Editing a nanobody against lactoylglutathione lyase

A phenylalanine on a loop of lactoylglutathione lyase, from an Actinomycetes bacterium, offers an aromatic ring for a binder to settle against. Our starting design, a nanobody of 123 residues, meets it with a valine and a leucine. All structures and outcomes here are computed rather than measured, so real binding may differ.

The target sequence: MKPVGVQHVSIGVHDLAASITFYNLLGMTVDPSRPTFSVDGAWMQAGAQQVHLILTEKATPGLENHFAVIVDDLEACLNELGEQGVDAFRLNHVQGAGRQAFINDPSGNVIELNQPD

The starting nanobody: QVQLQESGGGLVQAGGSLRLSCTTSGLISRILVMSWFRQAPGEEREFVGAILRPLGITDYADSVKGRFTISRDNAKNTFYLQMNSLKTEDTAVYYCAANRGAVGRKASGYTYWGQGTQVTVSS

A model of the two together, with the target as the first chain:
Amino acid sequence: MKPVGVQHVSIGVHDLAASITFYNLLGMTVDPSRPTFSVDGAWMQAGAQQVHLILTEKATPGLENHFAVIVDDLEACLNELGEQGVDAFRLNHVQGAGRQAFINDPSGNVIELNQPD
Amino acid sequence: QVQLQESGGGLVQAGGSLRLSCTTSGLISRILVMSWFRQAPGEEREFVGAILRPLGITDYADSVKGRFTISRDNAKNTFYLQMNSLKTEDTAVYYCAANRGAVGRKASGYTYWGQGTQVTVSS
């Protein structure tokens, strides 16, 4: 068995419109090809992969659960997010782990921004 | 719904060590960031250090790097500041703070605060 990559991650959100706006702020765009499912949601495009939003009332999972997105310039990203009122927890640079910072989406999901070494 | 209480402050000579404790209660599982701030008389609160609670990753102000260490005892719901090589300029009221979301080094970003504990470093 030889997987060729991660196709998507799926996360629960509490307000679909607010979440789409937030993921647009991260540079992701709605994939309009999403079929009609019994649960409302959206597919957000990030390069060749997707983040799937599923509307839910369930509590956000434990905060150790997160995904990371690759960014070219972490400082520029954090400045842009700060202008939009999104605060971040920045890590000290760890050689080999990239430059890292953590943010929350409107539902409390944890997202890592990672500028690779 | 999160309550924080500091302890362990006191008088110490320069070059000495002191360990502060922050006891937490309530819905601490919803807390992403815990931090220490300090405030000298007539000054604004100054960031000391923080821990990304679930992952145990820390961030420190340059003025305390290498001298102060943040740690946690999960079993006791207690968060520590170990202060070594203390200097007179470390004299302040020390506060623990917590936030549900990601937050930087600004005190205004933190929702939950303790009452503070005095640290006095004499020469």
């Amino acid at each position: 068995m030889k997987p060729v990559g991660v196709q998507h991650v799926s996360i629960g959100v509490h307000d679909l419109a607010a979440s789409i706006t937030f993921y647009n702020l991260l540079g992701m765009t709605v994939d309009p090809s999403r079929p009609t499912f019994s649960v409302d949601g959206a597919w957000m495009q990030a390069g060749a992969q997707q983040v799937h939003l599923i509307l839910t009332e369930k509590a956000t999972p434990g905060l150790e659960n997160h995904f990371a997105v690759i960014v070219d310039d972490l400082e520029a990203c954090l400045n842009e997010l700060g202008e939009q009122g999104v605060d971040a927890f920045r890590l000290n640079h760890v050689q080999g782990a990239g430059r890292q910072a953590f943010i929350n989406d409107p539902s409390g999901n944890v997202i890592e921004l990672n500028q690779p070494d | 719904q999160v309550q924080l209480q500091e302890s362990g402050g006191g008088l110490v000579q320069a070059g000495g060590s002191l360990r502060l404790s922050c006891t937490t209660s309530g819905l601490i599982s919803r807390i992403l960031v815990m931090s220490w701030f300090r405030q000298a008389p007539g000054e604004e609160r100054e960031f000391v250090g923080a821990i990304l609670r679930p992952l145990g990753i820390t961030d420190y102000a340059d003025s305390v790097k290498g001298r102060f260490t943040i740690s946690r005892d999960n079993a006791k719901n207690t968060f520590y500041l170990q202060m070594n090589s203390l200097k007179t300029e470390d004299t302040a009221v020390y506060y623990c703070a917590a936030n549900r979301g990601a937050v930087g080094r600004k005190a205004s970003g933190y929702t939950y605060w303790g009452q503070g504990t005095q640290v006095t470093v004499s020469s």

Numbering runs sequentially along each chain, not by an antibody scheme, and that phenylalanine is target F89. In the binder's CDR1 loop, V33 rests on it and L32 meets target L63. In CDR2, L52 lies against target F89 and F102, while P54, L55 and I57 touch target L63, F102 and L91 respectively. In CDR3, A102 and G104 meet the target around D87, A88, I103 and N104.

Candidate 1. In the presence of R30→Y, R100→M and V103→P, predicted binding appears greatly diminished. Neither binder arginine has a steady contact beforehand, and V103 only grazes target D87, A88 and F89. The edited binder cannot be placed reliably. Proline may distort CDR3 beside its backbone hydrogen bonds, but the edits cannot be separated.

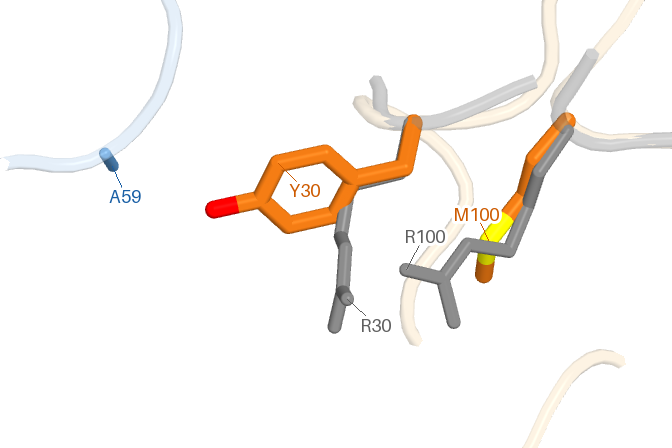
R30→Y and R100→M are laid onto the earlier design's pose near target A59, with old side chains gray, new ones orange and target residues blue. In every panel, a dashed line is a polar contact in that particular model; a bond that most other predictions lack is treated as absent in the text.

Candidate 2. In our computational screen, L55→V with I57→V is predicted to weaken binding. The original side chains touch target F102 and L91 respectively, and no dependable pose emerges with the valines. Valine is also hydrophobic but smaller, so it may fall short of this patch.

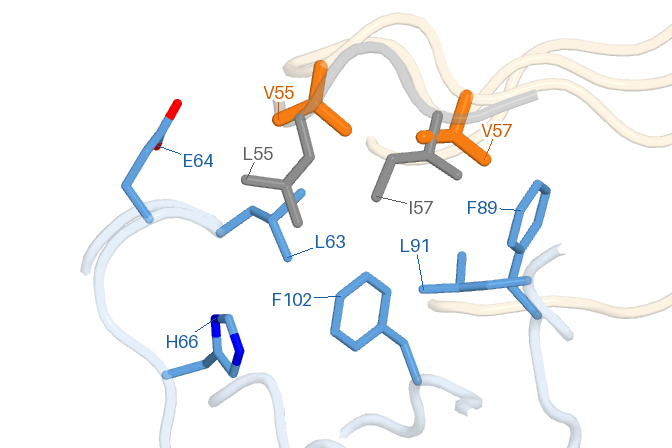
L55→V and I57→V are shown with target L63, E64, H66, F89, L91 and F102.

Candidate 3. Next come I31→F and L52→I: predicted binding worsens sharply. Binder I31 has no steady partner, whereas L52 lies against target F89 and F102. Isoleucine branches closer to the backbone and may fit those rings poorly, though the new pose is uncertain and the edit at 31 could also be responsible.

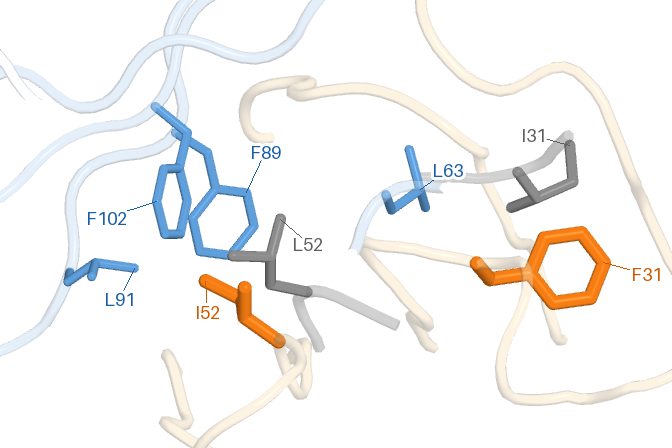
L52→I and I31→F are shown with target L63, F89, L91 and F102.

Candidate 4. In this model, I31→T, L52→Y and R100→V appear to leave the binder worse at binding the target. Of the replaced residues, only L52 has steady contacts, with target F89 and F102. Tyrosine may be too bulky there, but there is no trustworthy pose to confirm it.

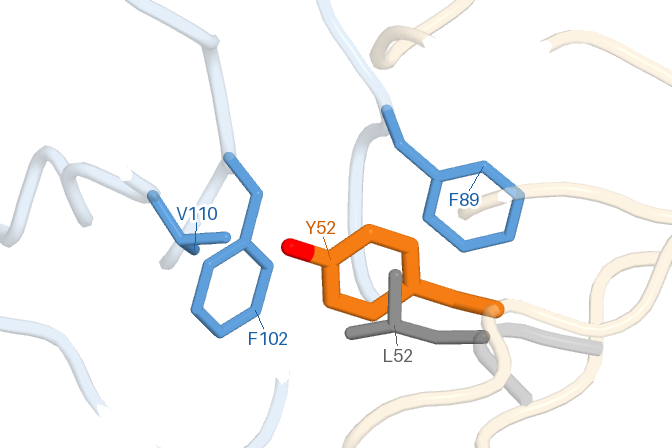
L52→Y is shown with target F89, F102 and V110.

Candidate 5. If L52→A, A102→K and G104→R are made, the binder is expected to bind far worse. The first edit trims the side chain that meets target F89 and F102. The others put long, charged side chains where small residues make backbone hydrogen bonds to target D87, A88 and N104. Lost packing and crowding are both plausible, as the complex has no clear predicted arrangement.

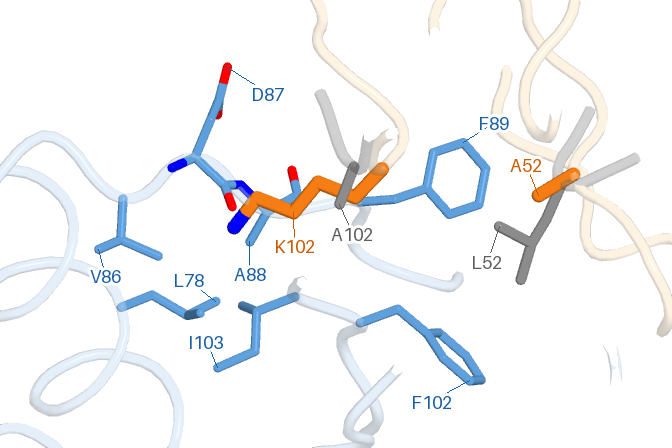
A102→K and L52→A are laid onto the earlier design's pose near target D87, A88, F89, F102 and I103.

Candidate 6. If the binder undergoes A102→I, its complex with the target is predicted to form more readily. Alanine touches target A88 and I103. Isoleucine keeps those contacts and the backbone hydrogen bond to target N104, and adds packing against target F89, F102 and N104. It seems to fill a largely hydrophobic space, outweighing the loss of binder L32's contact with target L63. This becomes the best design so far.

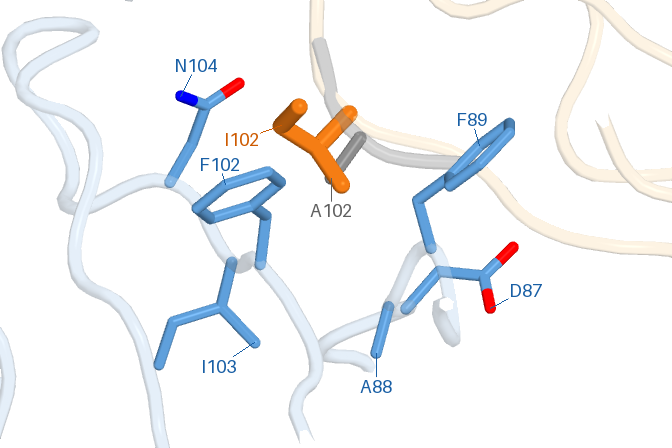
A102→I is shown with target D87, A88, F89, F102, I103 and N104.

Candidate 7. With P54→S and T58→V present, modelled binding appears essentially unaffected. Serine only brushes target L63 and E64, giving up proline's packing on L63. Meanwhile binder V58 gains a backbone hydrogen bond to target N92, and binder L32 returns to target L63. Gains and losses may cancel, and neither edit is kept.

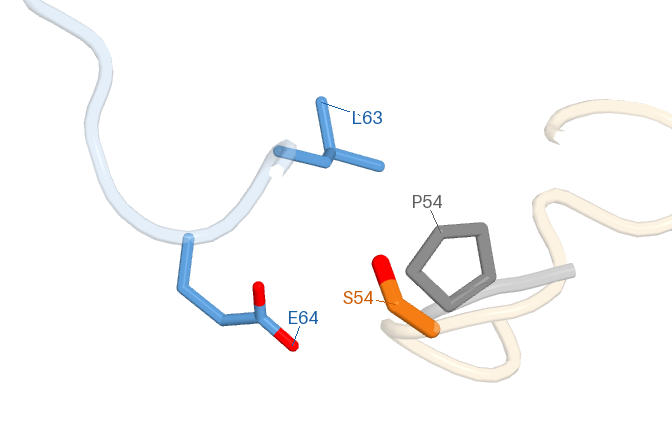
P54→S is shown with target L63 and E64.

Candidate 8. The single edit I102→N is predicted to weaken binding severely. Asparagine is close to isoleucine in size but polar, and the binder no longer has a reliable pose. Burying an amide among target A88, F89, F102 and I103 probably costs hydrogen bonds to water without replacing them.

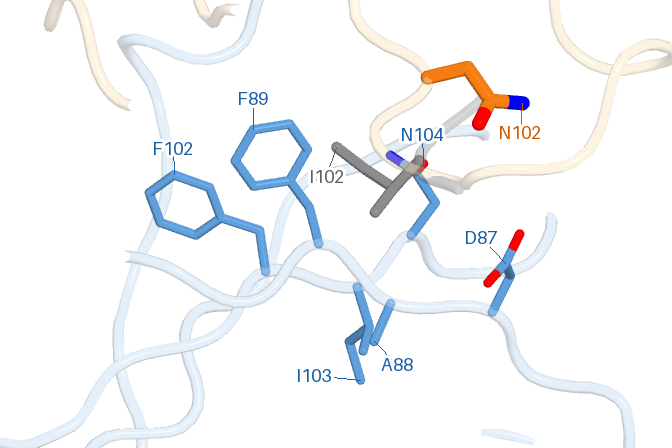
I102→N is shown with target D87, A88, F89, F102, I103 and N104.

Candidate 9. Here the edits are L32→Q, I57→L and G101→T: predicted binding improves. Where binder L32 has no steady contact, glutamine lies against target L63 and hydrogen bonds to target N104. Leucine at 57 keeps target L91 and also reaches target F102, while position 101 still only skims target N104. Elsewhere, binder L55 meets target E64, and binder D59 and the Y60 backbone hydrogen bond to target N92. No edit can take sole credit, and all are carried forward.

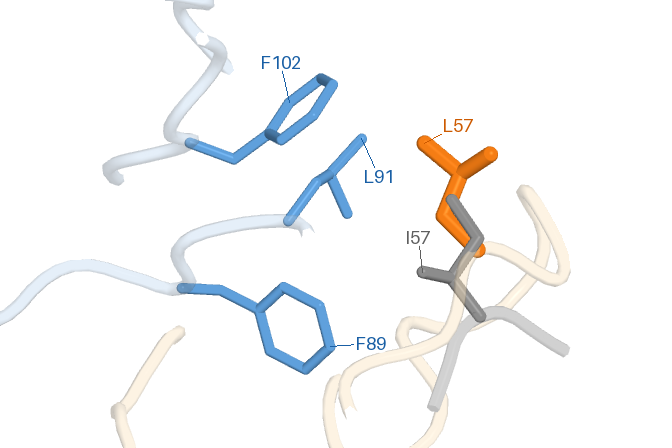
I57→L is shown with target F89, L91 and F102.

Candidate 10. In this model, I51→A and P54→S appear to make the nanobody a better binder. Serine trades proline's packing on target L63 and E64 for a hydrogen bond to E64, whose carboxylate suits a hydroxyl partner. Position 51 hardly touches target F89 either way, but binder T58 now pairs backbone to backbone with target N92. Since P54→S brings no net gain in candidate 7, its setting or the smaller residue at 51 may matter. Both edits join the best design so far.

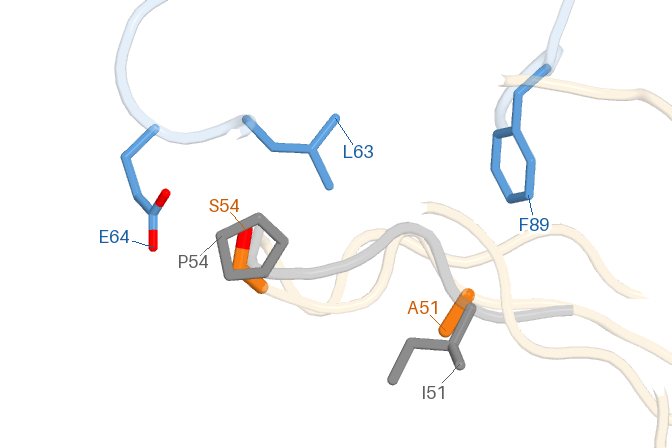
P54→S and I51→A are shown with target L63, E64 and F89.

Candidate 11. If I102→A is made, the binder is expected to bind far worse. By now the isoleucine contacts target A88, F89, F102, I103, N104 and V110, and restoring alanine leaves no convincing pose. The gains elsewhere apparently cannot replace this hydrophobic bulk.

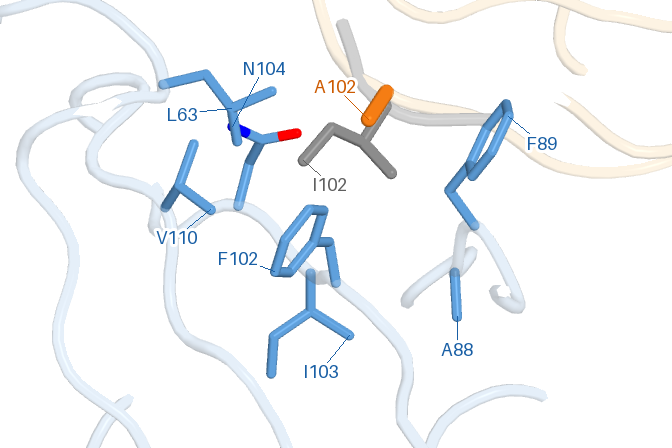
I102→A is shown with target A88, F89, F102, I103, N104 and V110.

Candidate 12. If the binder undergoes A50→F and T58→F, the complex is predicted to form much less readily. Binder A50 already sits against target F89, and T58 holds target N92 through its backbone. A large ring at either position could push the surfaces apart, although the edited complex is too uncertain to show this.

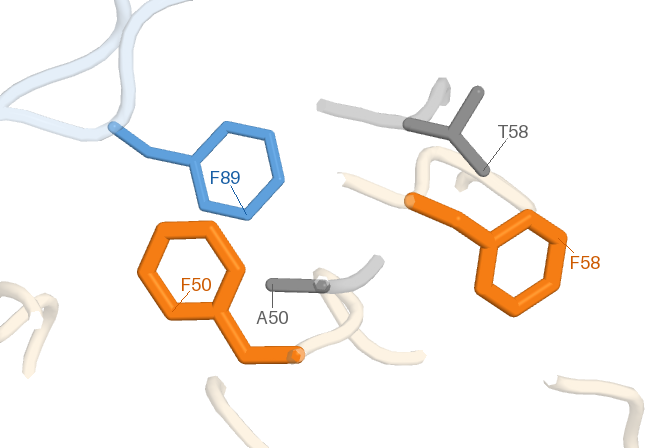
A50→F and T58→F are shown with target F89.

Candidate 13. In the presence of V103→T, predicted binding appears about the same. Valine makes only glancing contact with target D87, A88 and F89. Threonine adds a hydrogen bond to D87, but binder G104 loses its own to that residue. This looks like an even exchange, and the edit is not kept.

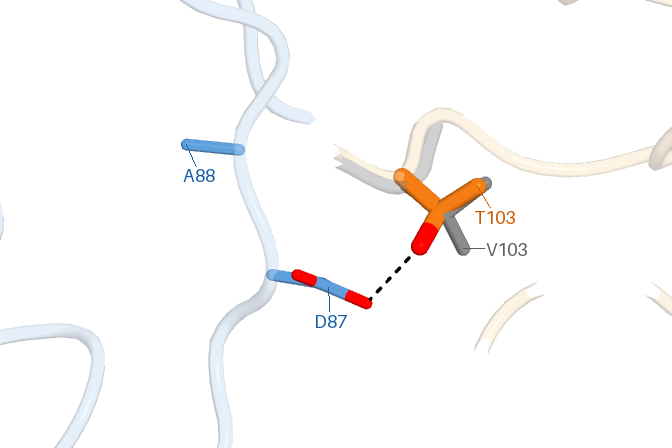
V103→T is shown with target D87 and A88.

Candidate 14. In our screen, L57→V, D59→T and T101→Y are predicted to weaken binding. Valine keeps target L91 but loses target F102. Aspartate at 59 touches target F89 and R90 and hydrogen bonds to N92, whereas threonine touches F89 and L91 and bonds to the backbone of R90 and N92. Position 101 stays marginal. Backbone pairings also vanish between binder T58 and target N92 and between binder G104 and target A88, which may add to the cost.

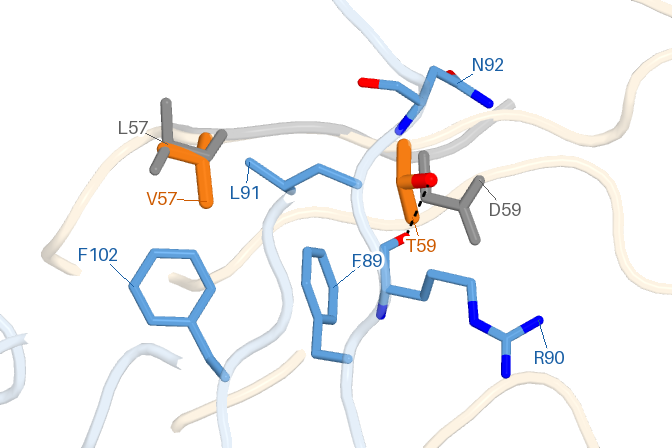
D59→T and L57→V are shown with target F89, R90, L91, N92 and F102.

Candidate 15. Now the edits are L52→T and R53→W: computed binding worsens greatly. Threonine keeps leucine's contacts with target F89 and F102 and adds target L63, while tryptophan loses arginine's faint touch on L63. Binder Q32 also stops packing against L63, and binder D59 loses its packing on target R90 and its hydrogen bond to target N92. These wider losses, or a hydroxyl against the rings, may explain the drop.

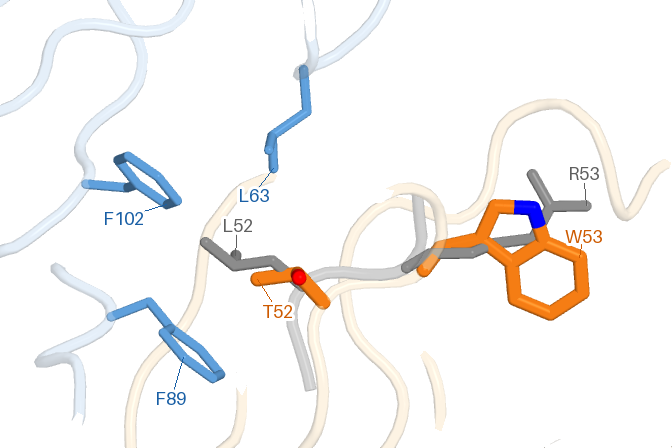
L52→T and R53→W are shown with target L63, F89 and F102.

Candidate 16. In this model, L55→M appears to leave the binder worse at binding the target. Both side chains touch target L63 and E64, but methionine meets target H66 in place of F102. Binder S54 gains packing on target E64, yet leucine's contact with the phenylalanine seems to be worth more.

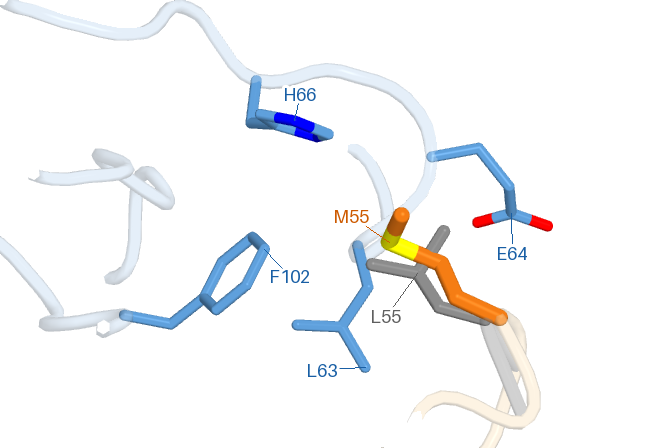
L55→M is shown with target L63, E64, H66 and F102.

Candidate 17. If L57→Q is made, the binder is expected to bind less well. Glutamine touches target L91 and F102 just as leucine does, so the contacts alone do not explain the result. A polar amide is probably a poorer match for these oily side chains.

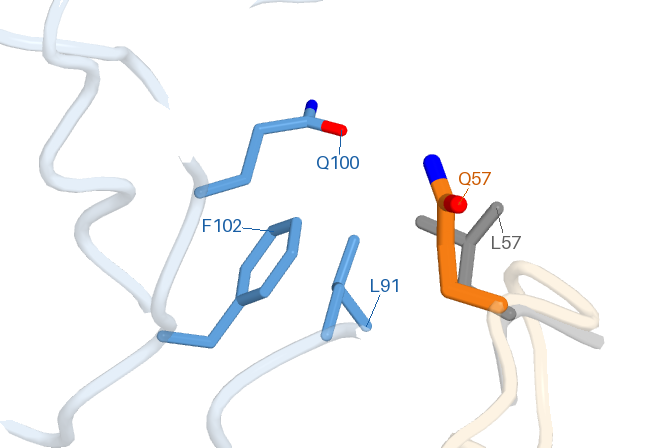
L57→Q is shown with target L91, Q100 and F102.

Candidate 18. If the binder undergoes A51→I, L57→I and V103→A, the complex is predicted to form far less readily. Position 57 loses target F102, position 51 loses its slight touch on target F89, and position 103 remains peripheral. Binder Q32 and L55 stop packing on target L63 and F102 respectively, and binder S54 loses its hydrogen bond to target E64. Restoring both isoleucines may shift CDR2, though no edit is isolated.

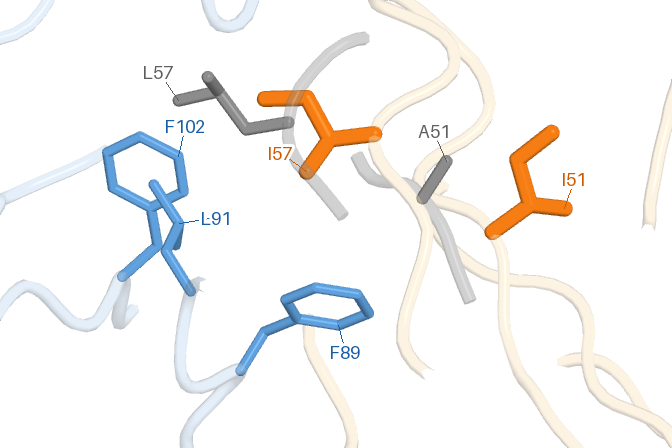
L57→I and A51→I are shown with target F89, L91 and F102.

Candidate 19. With A50→P, L57→F and T101→I present, predicted binding appears greatly diminished. Proline still meets target F89, and position 101 still only grazes target N104. Despite its size, phenylalanine at 57 keeps target L91 but misses target F102, suggesting that shape matters here. Binder L55 also loses target E64, and binder Y60 its backbone hydrogen bond to target N92, so the cause may be shared.

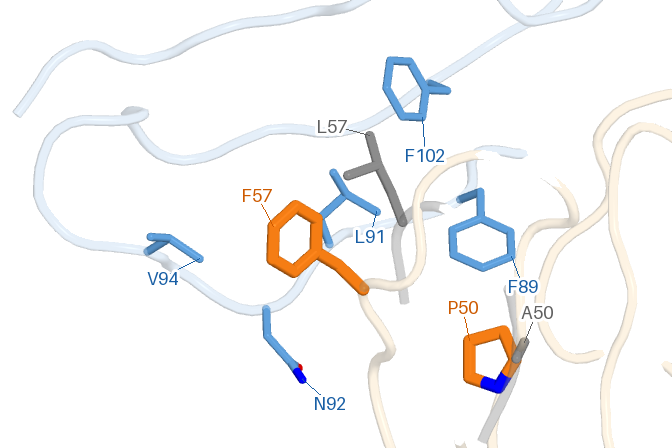
L57→F and A50→P are shown with target F89, L91, N92, V94 and F102.

The best design overall is candidate 10, which carries L32→Q, I51→A, P54→S, I57→L, G101→T and A102→I. It is predicted to bind far better than the start, and its interface is modelled with confidence.

Its sequence: QVQLQESGGGLVQAGGSLRLSCTTSGLISRIQVMSWFRQAPGEEREFVGAALRSLGLTDYADSVKGRFTISRDNAKNTFYLQMNSLKTEDTAVYYCAANRTIVGRKASGYTYWGQGTQVTVSS

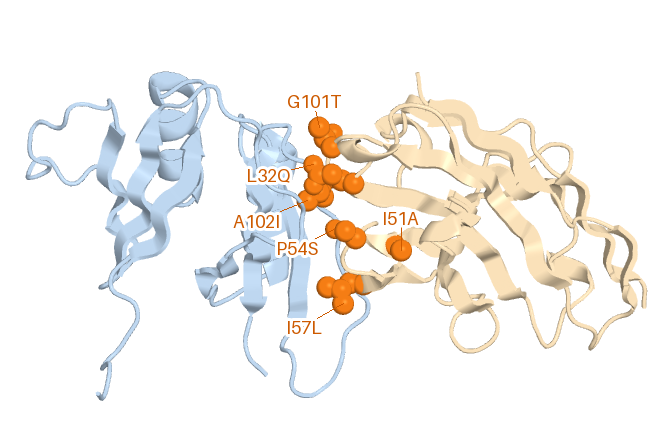
The whole final complex is shown with the target pale blue, the binder pale orange and side chains that differ from the start as orange spheres.

What this target wants, according to the predictions, is well-fitted aliphatic side chains around its F89, L91 and F102. The clearest preference is isoleucine at binder position 102, where the smaller alanine and the polar asparagine fare much worse. Leucine is favored over methionine at binder position 55 and over glutamine at 57, and both leucines reach target F102. Every candidate that replaces binder L52 or A50 also loses ground, though always alongside other edits. Those residues and binder V33 cover target F89.

Around this core, the favored design has polar partners: binder Q32 for target N104, S54 for target E64 and D59 for target N92. Backbone hydrogen bonds tie binder T58 and Y60 to target N92, binder I102 to target N104, and binder G104 to target D87 and A88. The predictions argue against amides at binder positions 57 and 102, against edits that give up target F102 and, more tentatively, against bulky side chains at binder positions 50, 58 and 104.